Minibinder designs against a glyoxalase/fosfomycin resistance/dioxygenase domain-containing protein

Target sequence: MQADVFHLAYPIKDKEDTRLFYRDILGCSVGREAKNWIDFNFFGHQLSFHIRPDAFTGPSVTNDVDGKKVPVRHFGAVLDWQDWHVLRDRLVEFNIEFVIKPYIRFKGETGEQATMFFLDPSGNALEFKSFKDRSQIFAP

Starting binder sequence: LKKLFKLLFKIVSKIVKKIKKKALKKNGGNKDNPEYQAVKQAAERAGLLANRAITEAQEAAAQ

Co-folded model of the target and the binder:
Amino acid sequence: MQADVFHLAYPIKDKEDTRLFYRDILGCSVGREAKNWIDFNFFGHQLSFHIRPDAFTGPSVTNDVDGKKVPVRHFGAVLDWQDWHVLRDRLVEFNIEFVIKPYIRFKGETGEQATMFFLDPSGNALEFKSFKDRSQIFAP
Amino acid sequence: LKKLFKLLFKIVSKIVKKIKKKALKKNGGNKDNPEYQAVKQAAERAGLLANRAITEAQEAAAQ
């Protein structure tokens, strides 16, 4: 059994800041919407946000990754190689602050992948990855 | 004209960073301080709006 569309839900602080970021910066179309929530077509998947500023008042839980504190909870997509670079260039043009700046891991090796890590306006962490050879996404 | 739009994006980023840095310093470096968080959110919102406006101008100029 294989799902066509992934569904994910996260809290946000402000609906309009989130709309500006996901629709206008990331290019995600808005789905359904109500007073206290908004959905996006997130690279072909359903991302649902609920307005819950109280979710952001506690301490952050992070891992150390390459000398950076990276939120344990994060989400994103694996993009094809070209689309990942298009998105990277747009984010750099906007001077987005990265948690992990765009770079290539395992260059020239099995599992060669591009990655970048940044925050949305609420502080939710996003990671976008791409594999030079897409057959390696699930490779052991 | 392409160089001018790139400069505008850079100016927006620098202003947002400066506002956030001053607000953090005013609040003793405490990132959890509510007054700092309010200023940070407002500055980042303004930056997003400015970036959208610059993008719209850039797209209009390309047509």
């Amino acid at each position: 059994m294989q799902a066509d569309v992934f569904h994910l839900a996260y809290p946000i602080k402000d609906k309009e800041d989130t709309r500006l970021f996901y629709r206008d910066i990331l290019g995600c179309s808005v789905g359904r919407e109500a007073k206290n929530w908004i959905d996006f077509n997130f690279f072909g998947h359903q991302l649902s946000f609920h307005i819950r500023p109280d979710a952001f008042t506690g301490p952050s839980v992070t891992n150390d990754v390459d000398g950076k504190k990276v939120p344990v909870r994060h989400f994103g997509a694996v993009l094809d190689w070209q689309d990942w670079h298009v998105l990277r260039d747009r984010l750099v043009e906007f001077n987005i602050e990265f948690v992990i700046k765009p770079y290539i891991r395992f260059k020239g090796e099995t599992g060669e992948q591009a990655t970048m890590f940044f925050l949305d306006p609420s502080g939710n962490a996003l990671e976008f990855k791409s594999f030079k050879d897409r057959s390696q996404i699930f490779a052991p | 004209l392409k160089k001018l739009f790139k400069l505008l994006f850079k100016i927006v980023s620098k202003i947002v960073k400066k506002i956030k840095k001053k607000a953090l310093k005013k609040n003793g470096g405490n990132k959890d301080n509510p007054e700092y968080q309010a200023v940070k959110q407002a500055a980042e919102r303004a930056g997003l709006l400015a970036n959208r406006a610059i993008t719209e101008a850039q797209e209009a100029a390309a047509q």

Every structure and binding verdict here comes from computation rather than experiment.

Design 1. Q37M+Q41F puts hydrophobic side chains in place of two glutamines in the binder's helix 2. The starting binder has no reliable placement on the target, so its residues have no assignable contacts. If the binder takes on these swaps, its engagement with the target is predicted to be impaired. The variant cannot be placed either, and the start remains the working design.

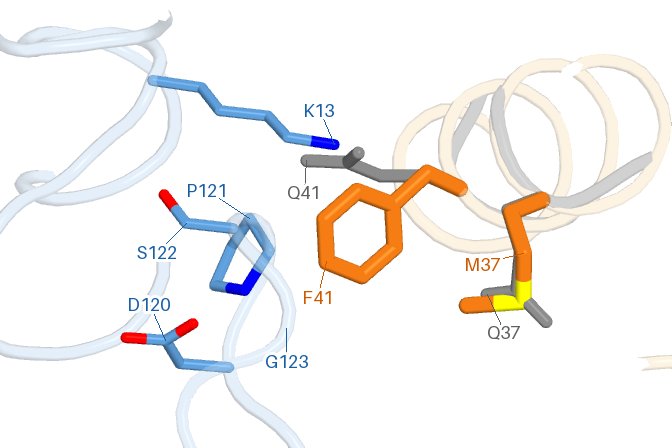
Q37M+Q41F with target Lys13 and Asp120 to Gly123, showing old side chains in gray, new ones in orange and target residues in blue. The close-ups each come from a single predicted structure, whose polar contacts are dashed; the text follows the consensus of the predictions, so the two can differ.

Design 2. N51V+R52F replaces an amide and a positive charge in helix 2, neither with a known partner. Think of it as a downgrade to predicted binding. No dependable binding mode emerges, so contacts cannot explain the result, and both swaps are dropped.

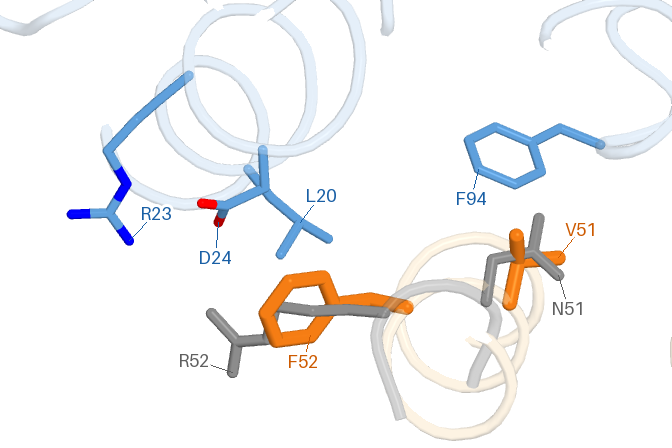
N51V+R52F with target Leu20, Arg23, Asp24 and Phe94.

Design 3. K10Y+K20Y turns two lysines of the binder's helix 1, also without known partners, into tyrosines. This variant's binding is computed to be weaker than that of the working design. The added rings do not settle the binder on any site, and the lysines stay.

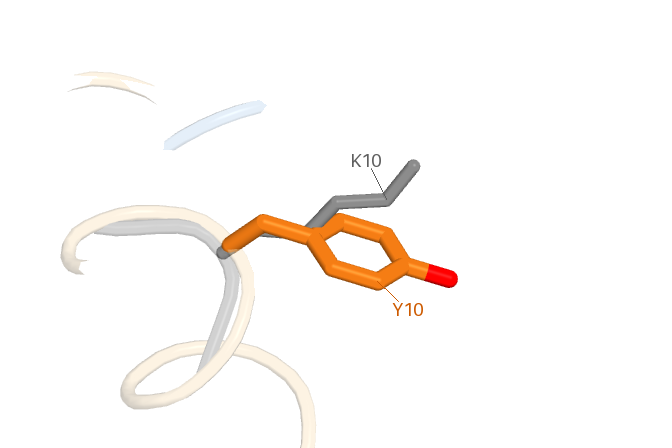
K10Y, with no target residue near enough to be drawn.

Design 4. L48F+L49I reshapes two adjacent helix 2 leucines, making one aromatic and the other beta-branched. The binder with these swaps is a weaker predicted hit than the working design. Its position remains uncertain. Isoleucine suits a helix less well than leucine, which might contribute.

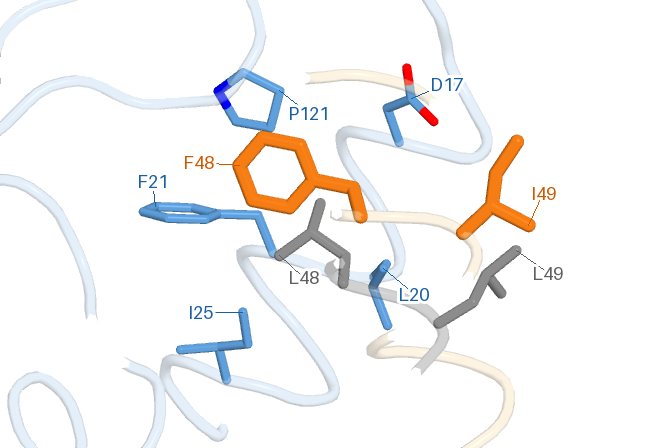
L48F+L49I with target Asp17, Leu20, Phe21, Ile25 and Pro121.

Design 5. R45K+L49M is a conservative pair in helix 2, keeping one position positive and the other hydrophobic. If the binder adopts it, engagement is expected to suffer. With no trustworthy complex before or after, the cause is unclear, and the working design is unchanged.

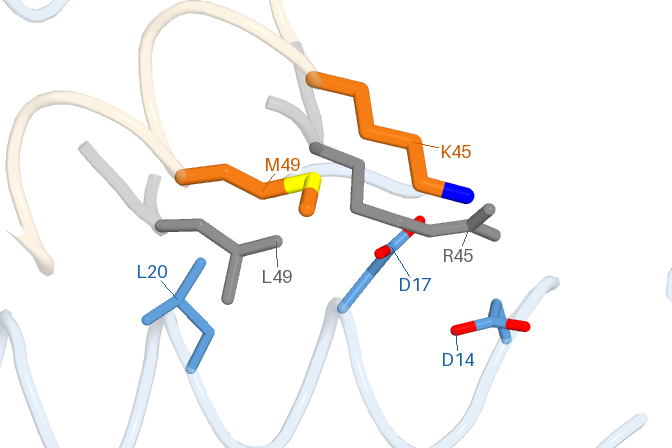
R45K+L49M with target Asp14, Asp17 and Leu20.

Design 6. F9H+L48V gives helix 1 a smaller, more polar ring and shortens a helix 2 leucine. Think of this pair as a step down in modelled binding. Lost hydrophobic surface could matter, but there is no defined interface against which to check that idea.

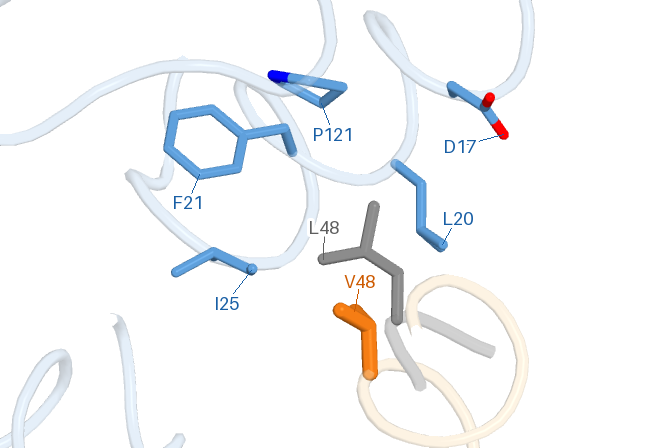
L48V with target Asp17, Leu20, Phe21, Ile25 and Pro121.

Design 7. S13F+L48A adds bulk to helix 1 and trims the same helix 2 leucine to a methyl group. For this variant, predicted binding is weaker than the working design's. The binder again finds no definite site, and the effects of the two swaps cannot be separated.

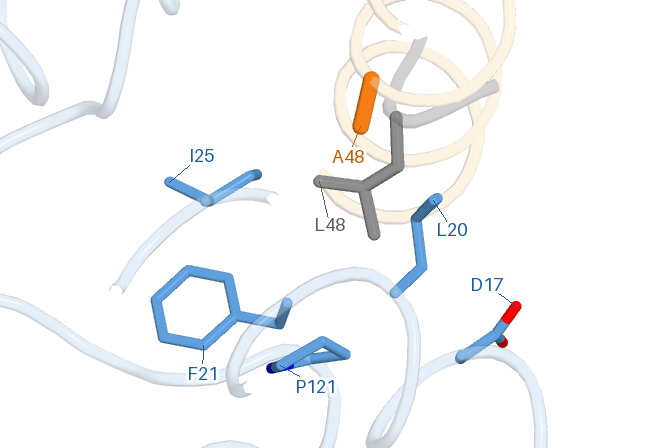
L48A with target Asp17, Leu20, Phe21, Ile25 and Pro121.

Design 8. K20Q+L48F removes a helix 1 charge and revisits phenylalanine at binder position 48. The binder carrying both is computed to be a weaker hit than the working design, still without a clear placement. Larger and smaller replacements for Leu48 have now all fared worse, which suggests that leucine suits the position, although each came with a second swap.

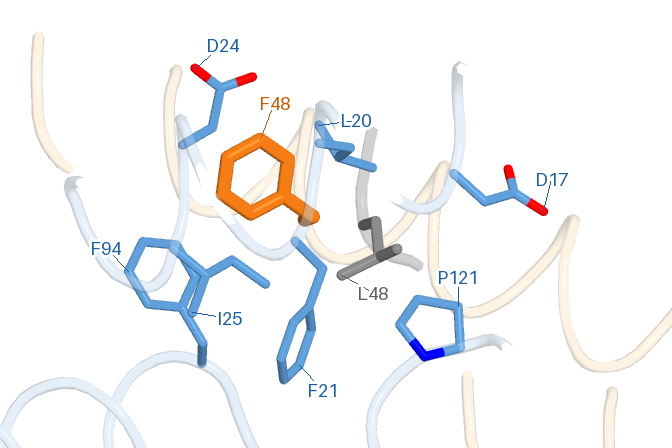
L48F with target Asp17, Leu20, Phe21, Asp24, Ile25, Phe94 and Pro121.

Design 9. Q41S+R45H shortens two side chains a turn apart in helix 2, neither with assignable contacts. If the binder takes on this pair, its engagement is predicted to be enhanced. A defined complex appears, in which binder His45 rests against target Asp17 and hydrogen-bonds to it, while Ser41 makes no lasting contact. A compact hydrogen-bonding ring plausibly suits that carboxylate, though Ser41 may help indirectly. Both swaps enter the working design.

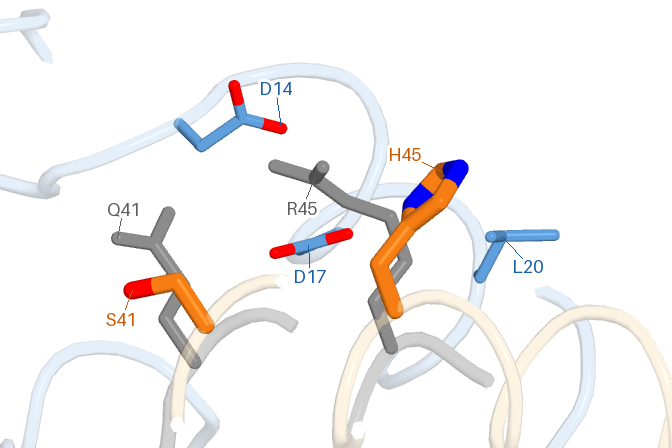
Q41S+R45H with target Asp14, Asp17 and Leu20.

Design 10. K6R+E44Q alters Lys6 in helix 1 and Glu44 in helix 2, neither of which touches the target consistently. Think of it as an upgrade to predicted binding. Binder Gln44 now hydrogen-bonds to the backbone of target Pro121, while Arg6 has no regular partner. Glutamine can donate a hydrogen bond to a backbone carbonyl and charged glutamate cannot, a likely explanation even though the swap is not tested alone. Both are carried forward.

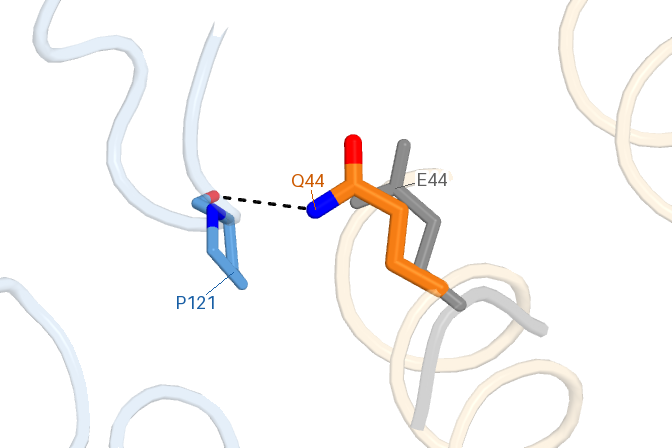
E44Q with target Pro121.

Design 11. F9H+L49F changes a contact on each helix. Binder Phe9 lies against target Glu93 and Phe94 and makes a backbone hydrogen bond to Asn95, while binder Leu49 touches target Leu20. This variant's binding is modelled as far weaker than that of the working design, and the defined complex is lost. Histidine may cover its patch too poorly, or Phe49 may crowd target Leu20. Neither swap is kept.

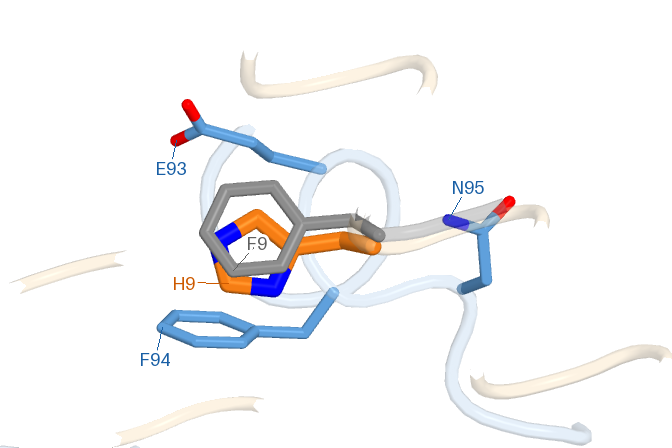
F9H with target Glu93, Phe94 and Asn95.

Design 12. F9S+K10N puts small polar residues in helix 1, where Phe9 covers target Glu93 and Phe94 and binder Lys10 only grazes target Asn95. The binder with this pair is a much weaker predicted hit than the working design. It can no longer be placed reliably and is set aside. Together with design 11, this suggests that position 9 needs a large side chain, though the partner swaps may share the blame.

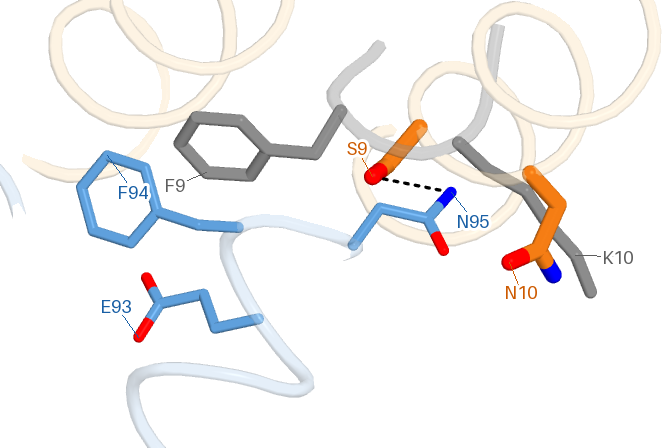
F9S+K10N with target Glu93, Phe94 and Asn95.

Design 13. F9R+A53I replaces the ring lying on target Glu93 and Phe94 with a long positive side chain, and enlarges a helix 2 alanine that has no persistent target contact. If the binder takes on these swaps, its engagement is expected to be greatly enhanced. Arg9 keeps the packing and the backbone hydrogen bond to target Asn95, and adds a salt bridge with Glu93. Ile53 stays off the interface. Elsewhere, binder Lys17 gains a salt bridge with target Glu97 and binder Gln44 settles against target Pro121, while binder Gln58 loses a hydrogen bond to target Glu93. Arginine probably supplies both reach and complementary charge, although Ile53 could contribute by adjusting how the helices sit together. This becomes the working design.

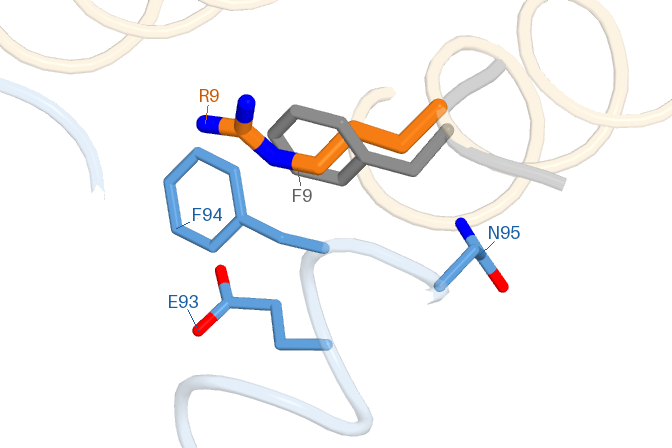
F9R with target Glu93, Phe94 and Asn95.

Design 14. S13L+N51K enlarges two small interface residues: helix 1 Ser13, which touches target Asn95, and helix 2 Asn51, which touches target Phe94. Think of it as a large downgrade to computed binding. No dependable complex remains, and the swaps are dropped. Leucine may be too bulky beside the target loop, or lysine may bring an unpaired charge against the aromatic ring.

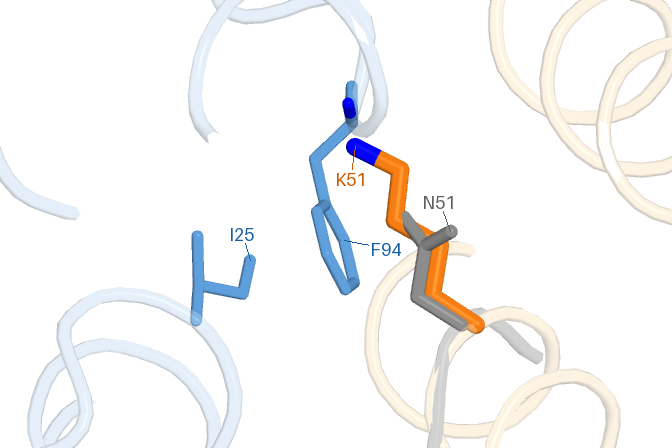
N51K with target Ile25 and Phe94.

Design 15. R9Y+R52V removes an arginine from each helix. Arg9 pairs with target Glu93 and also contacts Phe94 and Asn95. Binder Arg52 lies across target Leu20 and Asp24, forming a salt bridge with the latter close to the like charge of target Arg23. Predicted binding for this variant is weaker than the working design's. Tyr9 retains the packing but not the salt bridge or backbone hydrogen bond, and Val52 merely touches Asp24. Binder Arg6 gains contact with target Glu93, and binder Ser13 a hydrogen bond to target Asn95. However, binder Lys17 and His45 lose their packing against target Glu97 and Asp17 respectively, and binder Lys40 nears the like-charged target Lys13. The lost charge pairs probably outweigh the gains, and both arginines stay.

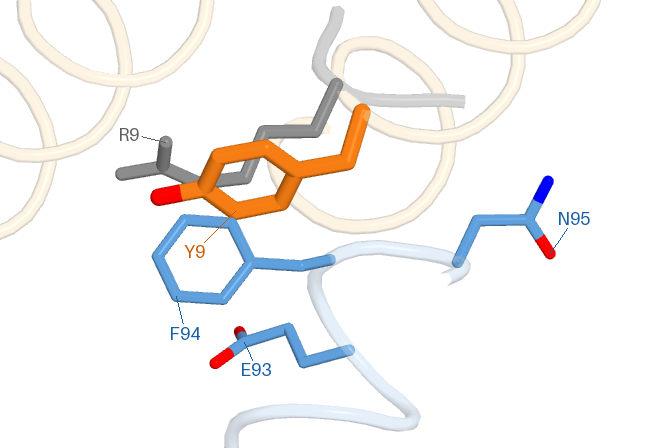
R9Y with target Glu93, Phe94 and Asn95.

Design 16. R6K+H45R restores two starting residues. Arg6 has no regular target partner, whereas His45 leans on and hydrogen-bonds to target Asp17. The binder with these reversions is a far weaker modelled hit than the working design. Lys6 makes no lasting contact, and Arg45 still touches target Asp17 while forming salt bridges with it and Asp14. Yet binder Lys17 loses its salt bridge with target Glu97, and binder Gln44 and Arg52 lose their packing against target Pro121 and Asp24 respectively. The longer side chain may shift the binder, gaining local charge pairs at the expense of the wider fit. Neither reversion is kept.

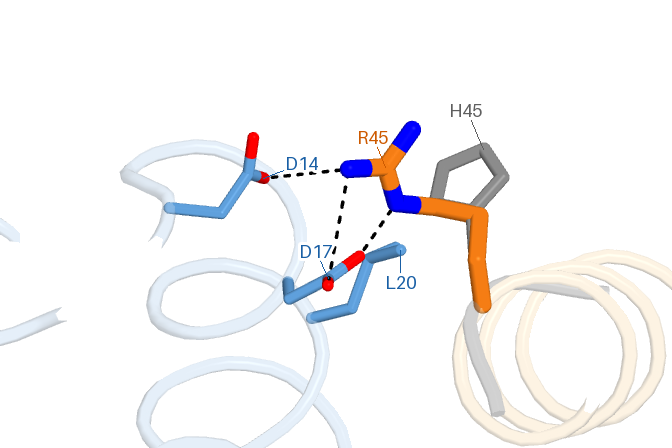
H45R with target Asp14, Asp17 and Leu20.

Design 17. K17R+R52Q changes helix 1 Lys17, which touches and pairs with target Glu97, and helix 2 Arg52, which spans target Leu20 and Asp24. If the binder takes on both, its engagement is predicted to be impaired. Arg17 preserves the lysine's contacts, but Gln52 keeps only Leu20, and binder Gln44 no longer packs against target Pro121. As in design 15, losing the salt bridge to target Asp24 seems to cost more than is saved by easing repulsion from Arg23, though neither design isolates position 52.

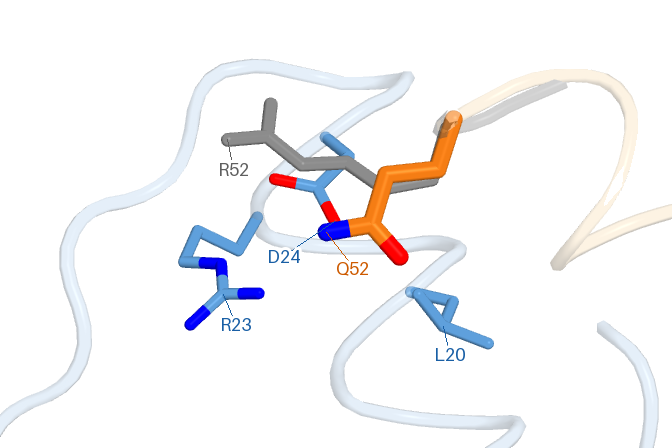
R52Q with target Leu20, Arg23 and Asp24.

The best design overall is design 13, carrying K6R+F9R+Q41S+E44Q+R45H+A53I. It has a well-defined modelled interface and is predicted to bind far better than the start.

Final binder sequence: LKKLFRLLRKIVSKIVKKIKKKALKKNGGNKDNPEYQAVKSAAQHAGLLANRIITEAQEAAAQ

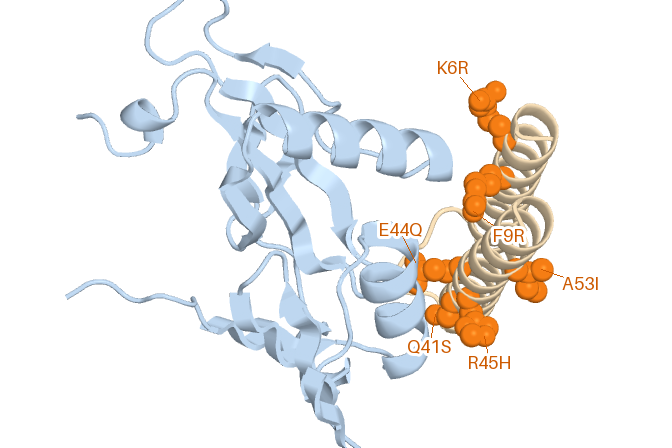
The whole final complex, with the target in pale blue, the binder in pale orange and side chains that differ from the start as orange spheres.

The predictions favor a binder that meets this target's acidic residues with complementary side chains while covering the hydrophobic surface between them. On helix 1, position 9 does best with a long positive residue that lies along target Glu93 and Phe94 and pairs with the acid. Binder position 13 appears to need a small side chain beside target Asn95, and position 17 a positive one for target Glu97.

On helix 2, the predictions favor a hydrogen-bond donor at 44 for the backbone of target Pro121, and a compact histidine at 45 for target Asp17. Binder Leu48 supplies the hydrophobic center against target Asp17, Leu20, Phe21 and Pro121. A small neutral residue at 51 meets target Phe94, and arginine at 52 covers target Leu20 while pairing with Asp24.

The changes to avoid are smaller polar residues at 9, extra bulk or charge at 13 and 51, resizing Leu48, and neutral residues at 52. Arginine at 45 also looks unfavorable despite its added salt bridges, since contacts elsewhere give way. Because every design changes two residues at once, each of these single-position preferences is an inference.